Editing a nanobody against a Roseovarius polymer-forming cytoskeletal protein

Target sequence, possibly a single domain of the protein: MTDSVIEEDLIIEGNINASKGDLDIKGRVTGNVNAHAVKLHLKGSIDGELSAKIVTIEGKHKGSVQCDELTLTSTSDLNAKVAAQTMTTENGAKIAGTVKVTGKP

Starting nanobody: QVQLVESGGGLVQAGGSLRLSCVVSGSVFGYYNMGWYRQAPGKQRELVAAISSSGTTFYVDSVKGRFTISKDNAKKTVYLQMNSLKPEDTADYFCNLLNPIFSSGNVWGQGTQVTVSS

Co-folded model of the target and the binder:
Amino acid sequence: MTDSVIEEDLIIEGNINASKGDLDIKGRVTGNVNAHAVKLHLKGSIDGELSAKIVTIEGKHKGSVQCDELTLTSTSDLNAKVAAQTMTTENGAKIAGTVKVTGKP
Amino acid sequence: QVQLVESGGGLVQAGGSLRLSCVVSGSVFGYYNMGWYRQAPGKQRELVAAISSSGTTFYVDSVKGRFTISKDNAKKTVYLQMNSLKPEDTADYFCNLLNPIFSSGNVWGQGTQVTVSS
Repeated sequence: MTDSVIEEDLIIEGNINASKGDLDIKGRVTGNVNAHAVKLHLKGSIDGELSAKIVTIEGKHKGSVQCDELTLTSTSDLNAKVAAQTMTTENGAKIAGTVKVTGKP
Repeated sequence: QVQLVESGGGLVQAGGSLRLSCVVSGSVFGYYNMGWYRQAPGKQRELVAAISSSGTTFYVDSVKGRFTISKDNAKKTVYLQMNSLKPEDTADYFCNLLNPIFSSGNVWGQGTQVTVSS
């Protein structure tokens, strides 16, 4: 694998700092995630603080998201405080919580 | 009820290698994912590597290609082989169970110190 992948059978607790890398999450993470880009796959989940430049959410996230570009696909289930520059939501995305989208400068 | 004993740390020059060991007491070894964490002074404890009960591994990008996590179920032991060590790897290293229902980590061992000199 050329990217870092948390496979479906991995359930991780703790802080993950992959700030220079891309992280595909198919498993479950509880704690804080820092990466360059994060893709949270359909069966994956994050409970905690997610910080990255580019975030795509297909699965379930609870906690907070801070990023530049946030994409919520139709299967996403986000219950979080969101801070992003740009945000794209597909039809069917579920969002609960607070959202601050600042826009590009 | 679960005790974790880390060993194998020490002082090593940059480019060197160390192998850390973590002995896990209790009958639950093998059912849970296991992880190695590190904590540098003044910083939060961070995951370094993980291994699932089936042997699937994960490494953070800063150690990928240099560190190898493995386990020996018969010895109830998890290992971290650390090659091409850098001063930035200096930290206290801890193992723990990943993913018990209450895996928020209130029970930790004493850790093992790794110091990498330039």

The site runs along the target's N-terminal strands and loops, mixing hydrophobic residues (Ile6, Leu10, Ile11, Ile12, Ile16, Leu23) with acidic ones (Glu7, Asp9, Glu13). The nanobody meets it with all three CDR loops and part of its framework. Residues are numbered sequentially along each chain, not by an antibody scheme. Every structure and binding effect here is a prediction, not a measurement. Each candidate is compared with the parent sequence, meaning the best design so far.

1. Is S52A + T56I + S103N a predicted upgrade over the parent sequence? No, it's a downgrade. In the parent, the binder's Ser52 and Thr56 in CDR2 both hydrogen-bond to the target's Asp9, while Ser103 only grazes Glu13. Losing both hydroxyls may hurt, but the candidate has no reliable modelled pose to check.

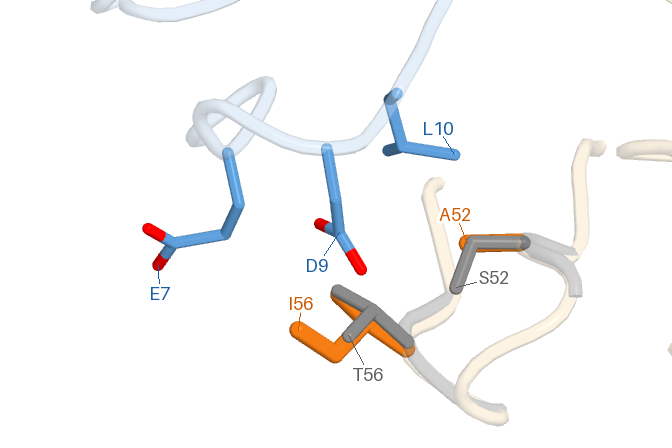
T56I and S52A near Glu7, Asp9 and Leu10, with old side chains gray, new ones orange and target residues blue. In every panel, a dashed line is a polar contact in that particular model; the text counts only contacts that most of the models share.

2. Is S52Y + L98P + G105I likely to make the binder stickier? No, likely less sticky. Tyrosine replaces a small partner of the target's Asp9, and proline replaces the CDR3 leucine resting on Ile12. Crowding or backbone strain is plausible, though the pose is too uncertain to tell.

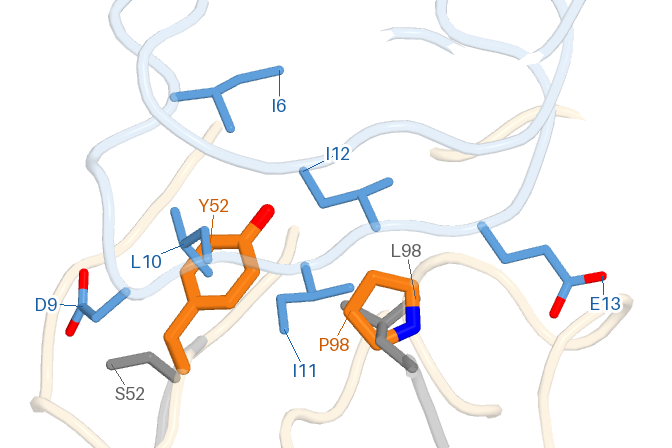
S52Y and L98P laid onto the parent's pose, near Asp9, Leu10 and Ile12.

3. Does Y59I + L98I + I101R render the binder less effective? No, it is predicted to be far more effective, and becomes the parent sequence. The binder's Leu98 lay against Ile12, whereas Ile98 meets Ile11 and Glu13, so its branched shape may suit this strand better. Neither Ile59 nor Arg101 holds a steady contact, but the edits share the credit. The binder's Asn33 also gains packing against Ile11.

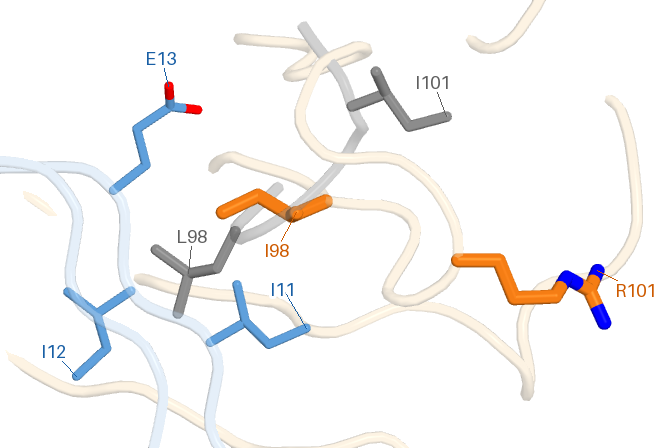
L98I and I101R, with the target's Ile11, Ile12 and Glu13.

4. Can the S52A + N106S candidate out-bind the parent sequence? Yes, it is predicted to, and both edits carry forward. The binder's Ala52 gives up the hydrogen bond to Asp9 but still nestles against Asp9 and Leu10. In CDR3, Ser106 keeps a hydrogen bond to the target's Glu13 and adds another through its own backbone, perhaps offsetting that loss.

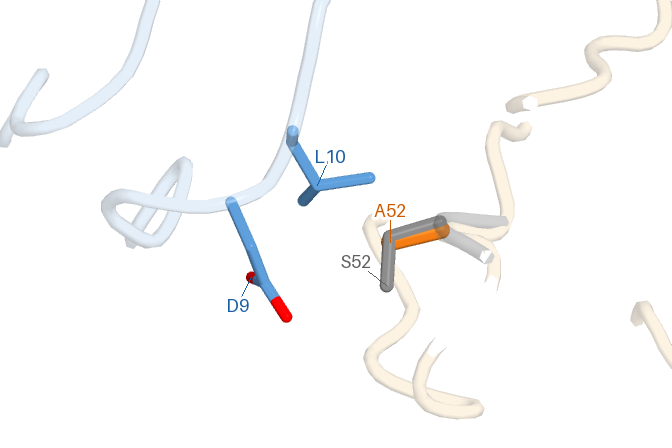
S52A beside the target's Asp9 and Leu10.

5. Suppose someone swapped in N33T + A52S + S53T. Would that be an upgrade? No, a large predicted downgrade. The binder's Ser52 regains its bond to Asp9, Thr53 has no lasting contact, and Thr33 in CDR1, like the asparagine before it, only brushes the target. Ser106 loses its backbone bond to Glu13, but the contacts hardly explain so large a drop.

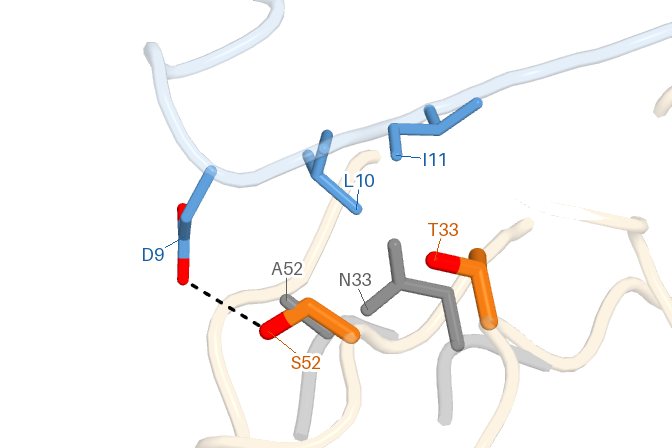
A52S and N33T near the target's Asp9, Leu10 and Ile11.

6. Is A52S + S53T + S54R an upgrade over the parent sequence? No, it's predicted to be a sideways move, and is not kept. The binder's Ser52 gains a hydrogen bond to Asp9 while position 54 loses one, its arginine scarcely reaching the acid. Since A52S and S53T are tolerated here, N33T becomes the likeliest culprit in the previous candidate.

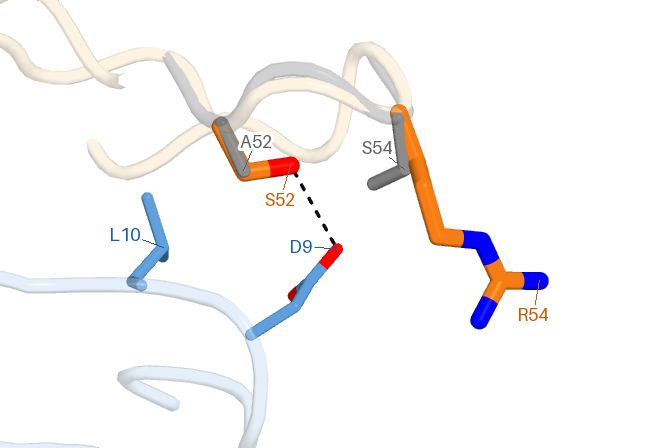
A52S and S54R beside the target's Asp9 and Leu10.

7. Is N33Y + T57V + I98Q likely to make the binder stickier? No, likely much less sticky. The binder's Tyr33 lies more fully against Asp9, Leu10 and Ile11, and Val57 changes little. Gln98 hydrogen-bonds to Glu13 but abandons the target's Ile11 and Ile12, probably a poor trade for hydrophobic packing.

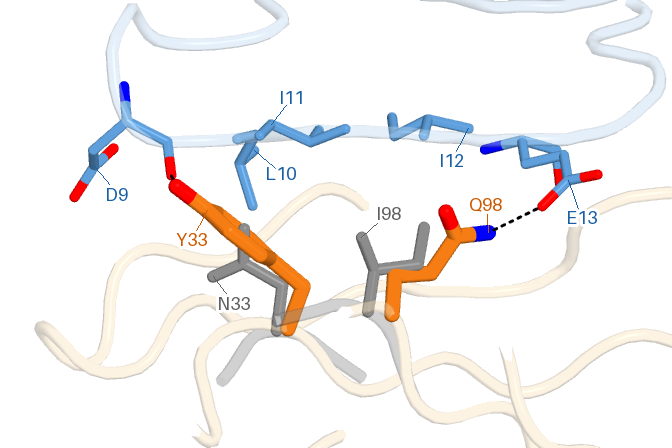
N33Y and I98Q along the target's Asp9 to Glu13.

8. Does V28D + A52S + S106P render the binder less effective? No, it is predicted to be more effective, and becomes the parent sequence. The binder's Ser52 recovers its bond to Asp9, and Asp28 makes no steady contact. Pro106 rests against Glu13 in place of serine's hydrogen bonds, while the binder's Asn96 now bonds to that residue's backbone. Proline may help by stiffening CDR3.

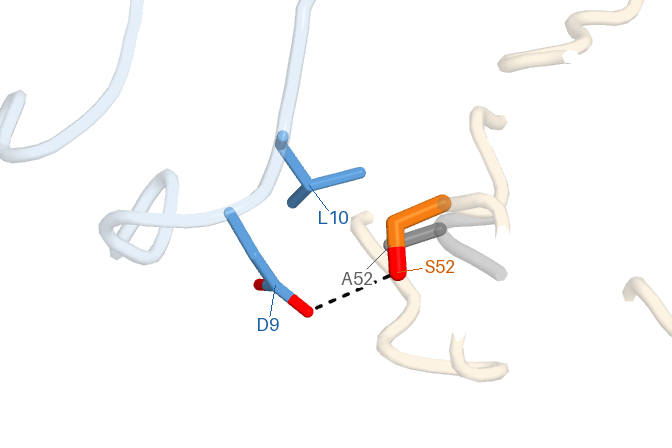
A52S next to the target's Asp9 and Leu10.

9. Can the N33T + S54D candidate out-bind the parent sequence? No, it is predicted to fall far short. The binder's Ser54 hydrogen-bonded to Asp9, whereas Asp54 sets a negative charge beside it and probably repels it. Thr33 also loosens the packing that asparagine had against the target's Ile11.

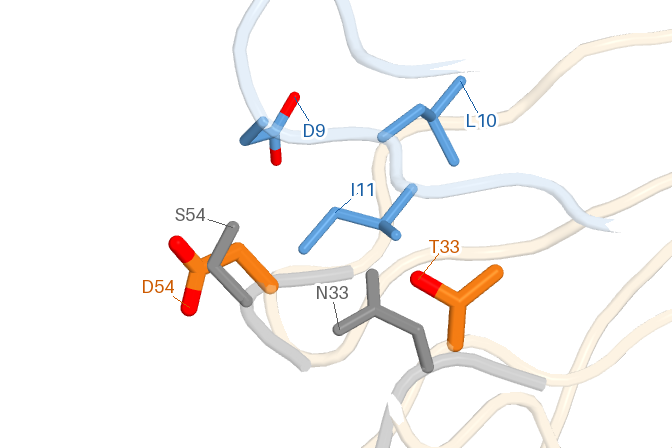
N33T and S54D near the target's Asp9, Leu10 and Ile11.

10. Suppose someone swapped in S54G + N96L + G105Y. Would binding improve? No, the prediction is a large downgrade. The binder's Gly54 drops the bond to Asp9, and Tyr105 finds no steady partner. Leucine's side chain cannot replace Asn96's hydrogen bond to the backbone of Glu13. Losing polar anchors in both loops may explain the result.

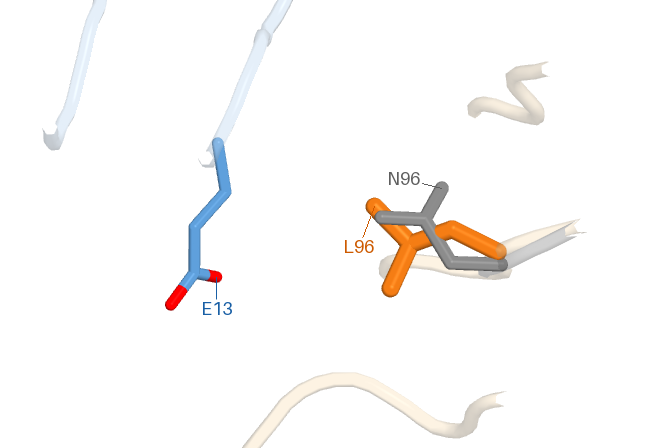
N96L beside the target's Glu13.

11. Is S54R + I98E a predicted upgrade over the parent sequence? No, it's a downgrade. The binder's Arg54 again only skims Asp9. Glu98 gives up isoleucine's packing on Ile11, Ile12 and Glu13 and brings a like charge close to Glu13. It is the stronger suspect, as S54R was tolerated in candidate 6.

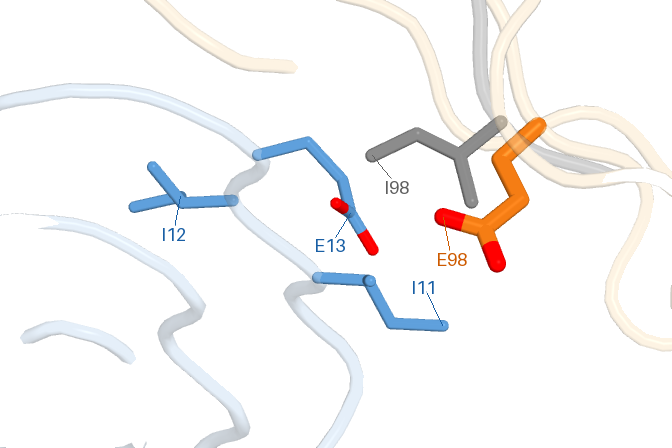
I98E near the target's Ile11, Ile12 and Glu13.

12. Is T56K + F58K likely to make the binder stickier? No, likely far less sticky. The binder's Thr56 fits against Glu7, Asp9 and Leu10, and Phe58 covers Ser4, Val5, Ile6 and Leu23. Lysine probably suits that largely hydrophobic patch poorly despite the acids nearby, although no dependable pose emerges.

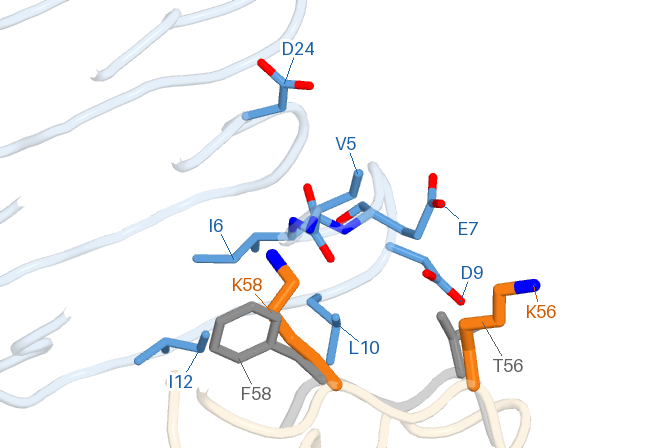
F58K and T56K laid onto the parent's pose, near Val5, Ile6, Glu7 and Asp9.

13. Does T56I + G105R + P106R render the binder less effective? Yes, far less effective in the prediction. The binder's Ile56 still touches Glu7 and Asp9 but loses threonine's hydrogen bond to Asp9 and its contact with Leu10. Arg105 has no stable partner. Arg106 forms a salt bridge with Glu13, which apparently cannot offset the losses.

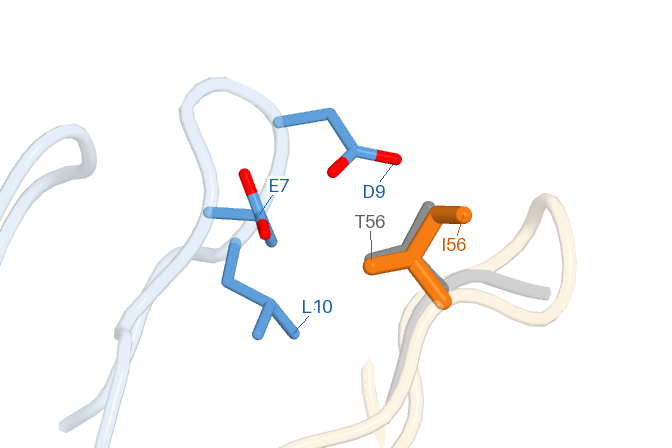
T56I beside the target's Glu7, Asp9 and Leu10.

14. Can the S52Y + I98H + P100V candidate out-bind the parent sequence? No, it is expected to fall well short. The binder's Tyr52 leaves Asp9 for the backbone of Glu7, His98 retains only Ile11, and Val100 loses proline's contact with Ile11. The pose shifts, possibly to accommodate the bulky tyrosine, and framework Arg45 loses its backbone bond to the target's Asn15.

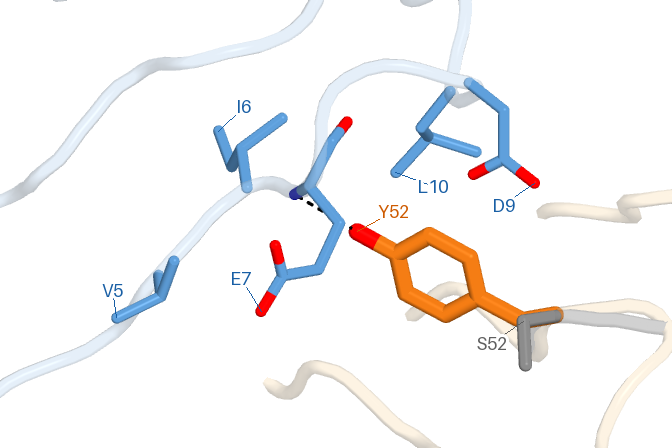
S52Y near Glu7, Asp9 and Leu10, with the old binder laid onto the new pose.

15. Suppose someone swapped in N33T + I98A + P106N. Would that be an upgrade? No, a steep predicted downgrade. The binder's Thr33 gains a hydrogen bond to the backbone of Ile11, and Asn106 bonds to Glu13. Ala98, however, reaches only Ile11, losing Ile12 and Glu13. Added hydrogen bonds again seem a poor substitute for isoleucine's packing.

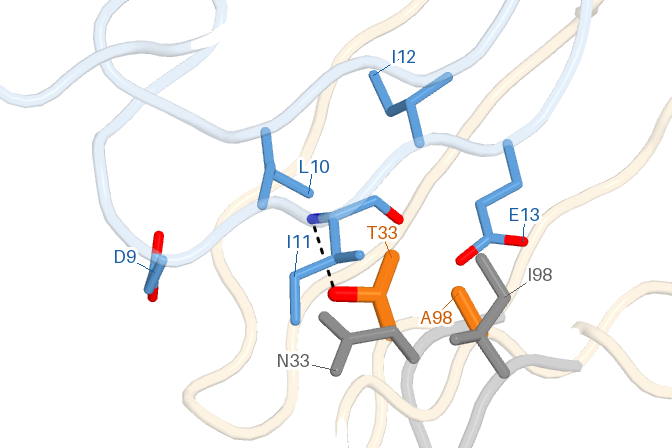
N33T and I98A along the target's Asp9 to Glu13.

16. Is S52K + F58I + P106R a predicted upgrade over the parent sequence? No, it's a large downgrade. The binder's Lys52 and Arg106 form salt bridges with Asp9 and Glu13 respectively, but Ile58 keeps only Ile6 from phenylalanine's broad patch. The pose shifts and Arg45 again loses its bond to Asn15, suggesting that fit matters more than charge pairing.

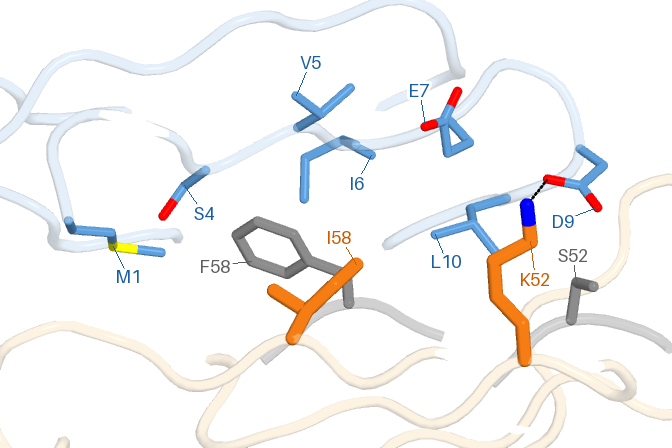
F58I and S52K near the target's Ser4, Val5, Ile6, Glu7 and Asp9.

The best design overall is candidate 8, which carries V28D + Y59I + L98I + I101R + N106P relative to the start. It is predicted to bind far better than the starting nanobody, and its interface is modelled with confidence.

Final sequence: QVQLVESGGGLVQAGGSLRLSCVVSGSDFGYYNMGWYRQAPGKQRELVAAISSSGTTFIVDSVKGRFTISKDNAKKTVYLQMNSLKPEDTADYFCNLINPRFSSGPVWGQGTQVTVSS

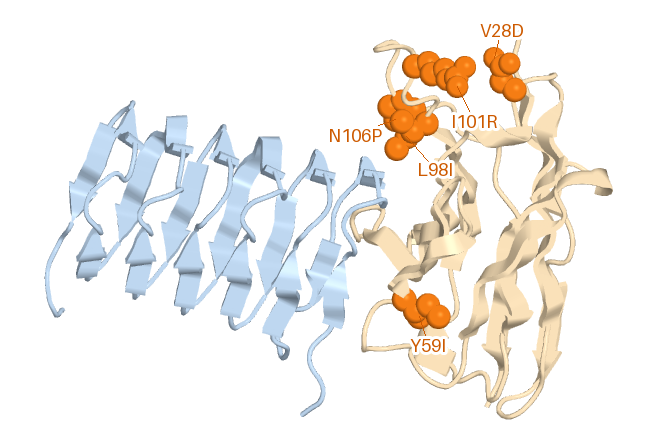
The final complex, with the target pale blue, the binder pale orange and side chains that differ from the start as orange spheres.

What does this target want from a binder? With edits always made in groups, single-position preferences remain inferences. The predictions favor hydrophobic cover from the binder's Ile98 over the target's Ile11 to Glu13, and from aromatic Phe58 over Val5, Ile6 and Leu23. Around the target's Asp9 they favor small hydroxyl side chains at binder positions 52, 54 and 56, though Ala52 or Arg54 can be tolerated. They also favor Asn33 and Pro100 against Ile11, with Asn96 and Pro106 at Glu13. The binder's unedited framework residues Tyr37, Arg45, Glu46 and Leu47 hold the stretch from Ile12 to Asn17.

The predictions disfavor acids facing Asp9 or Glu13, bulky residues at 52, polar or undersized ones at 98, and replacing Asn33, Thr56 or Phe58. They give no support to adding salt bridges at the expense of close packing.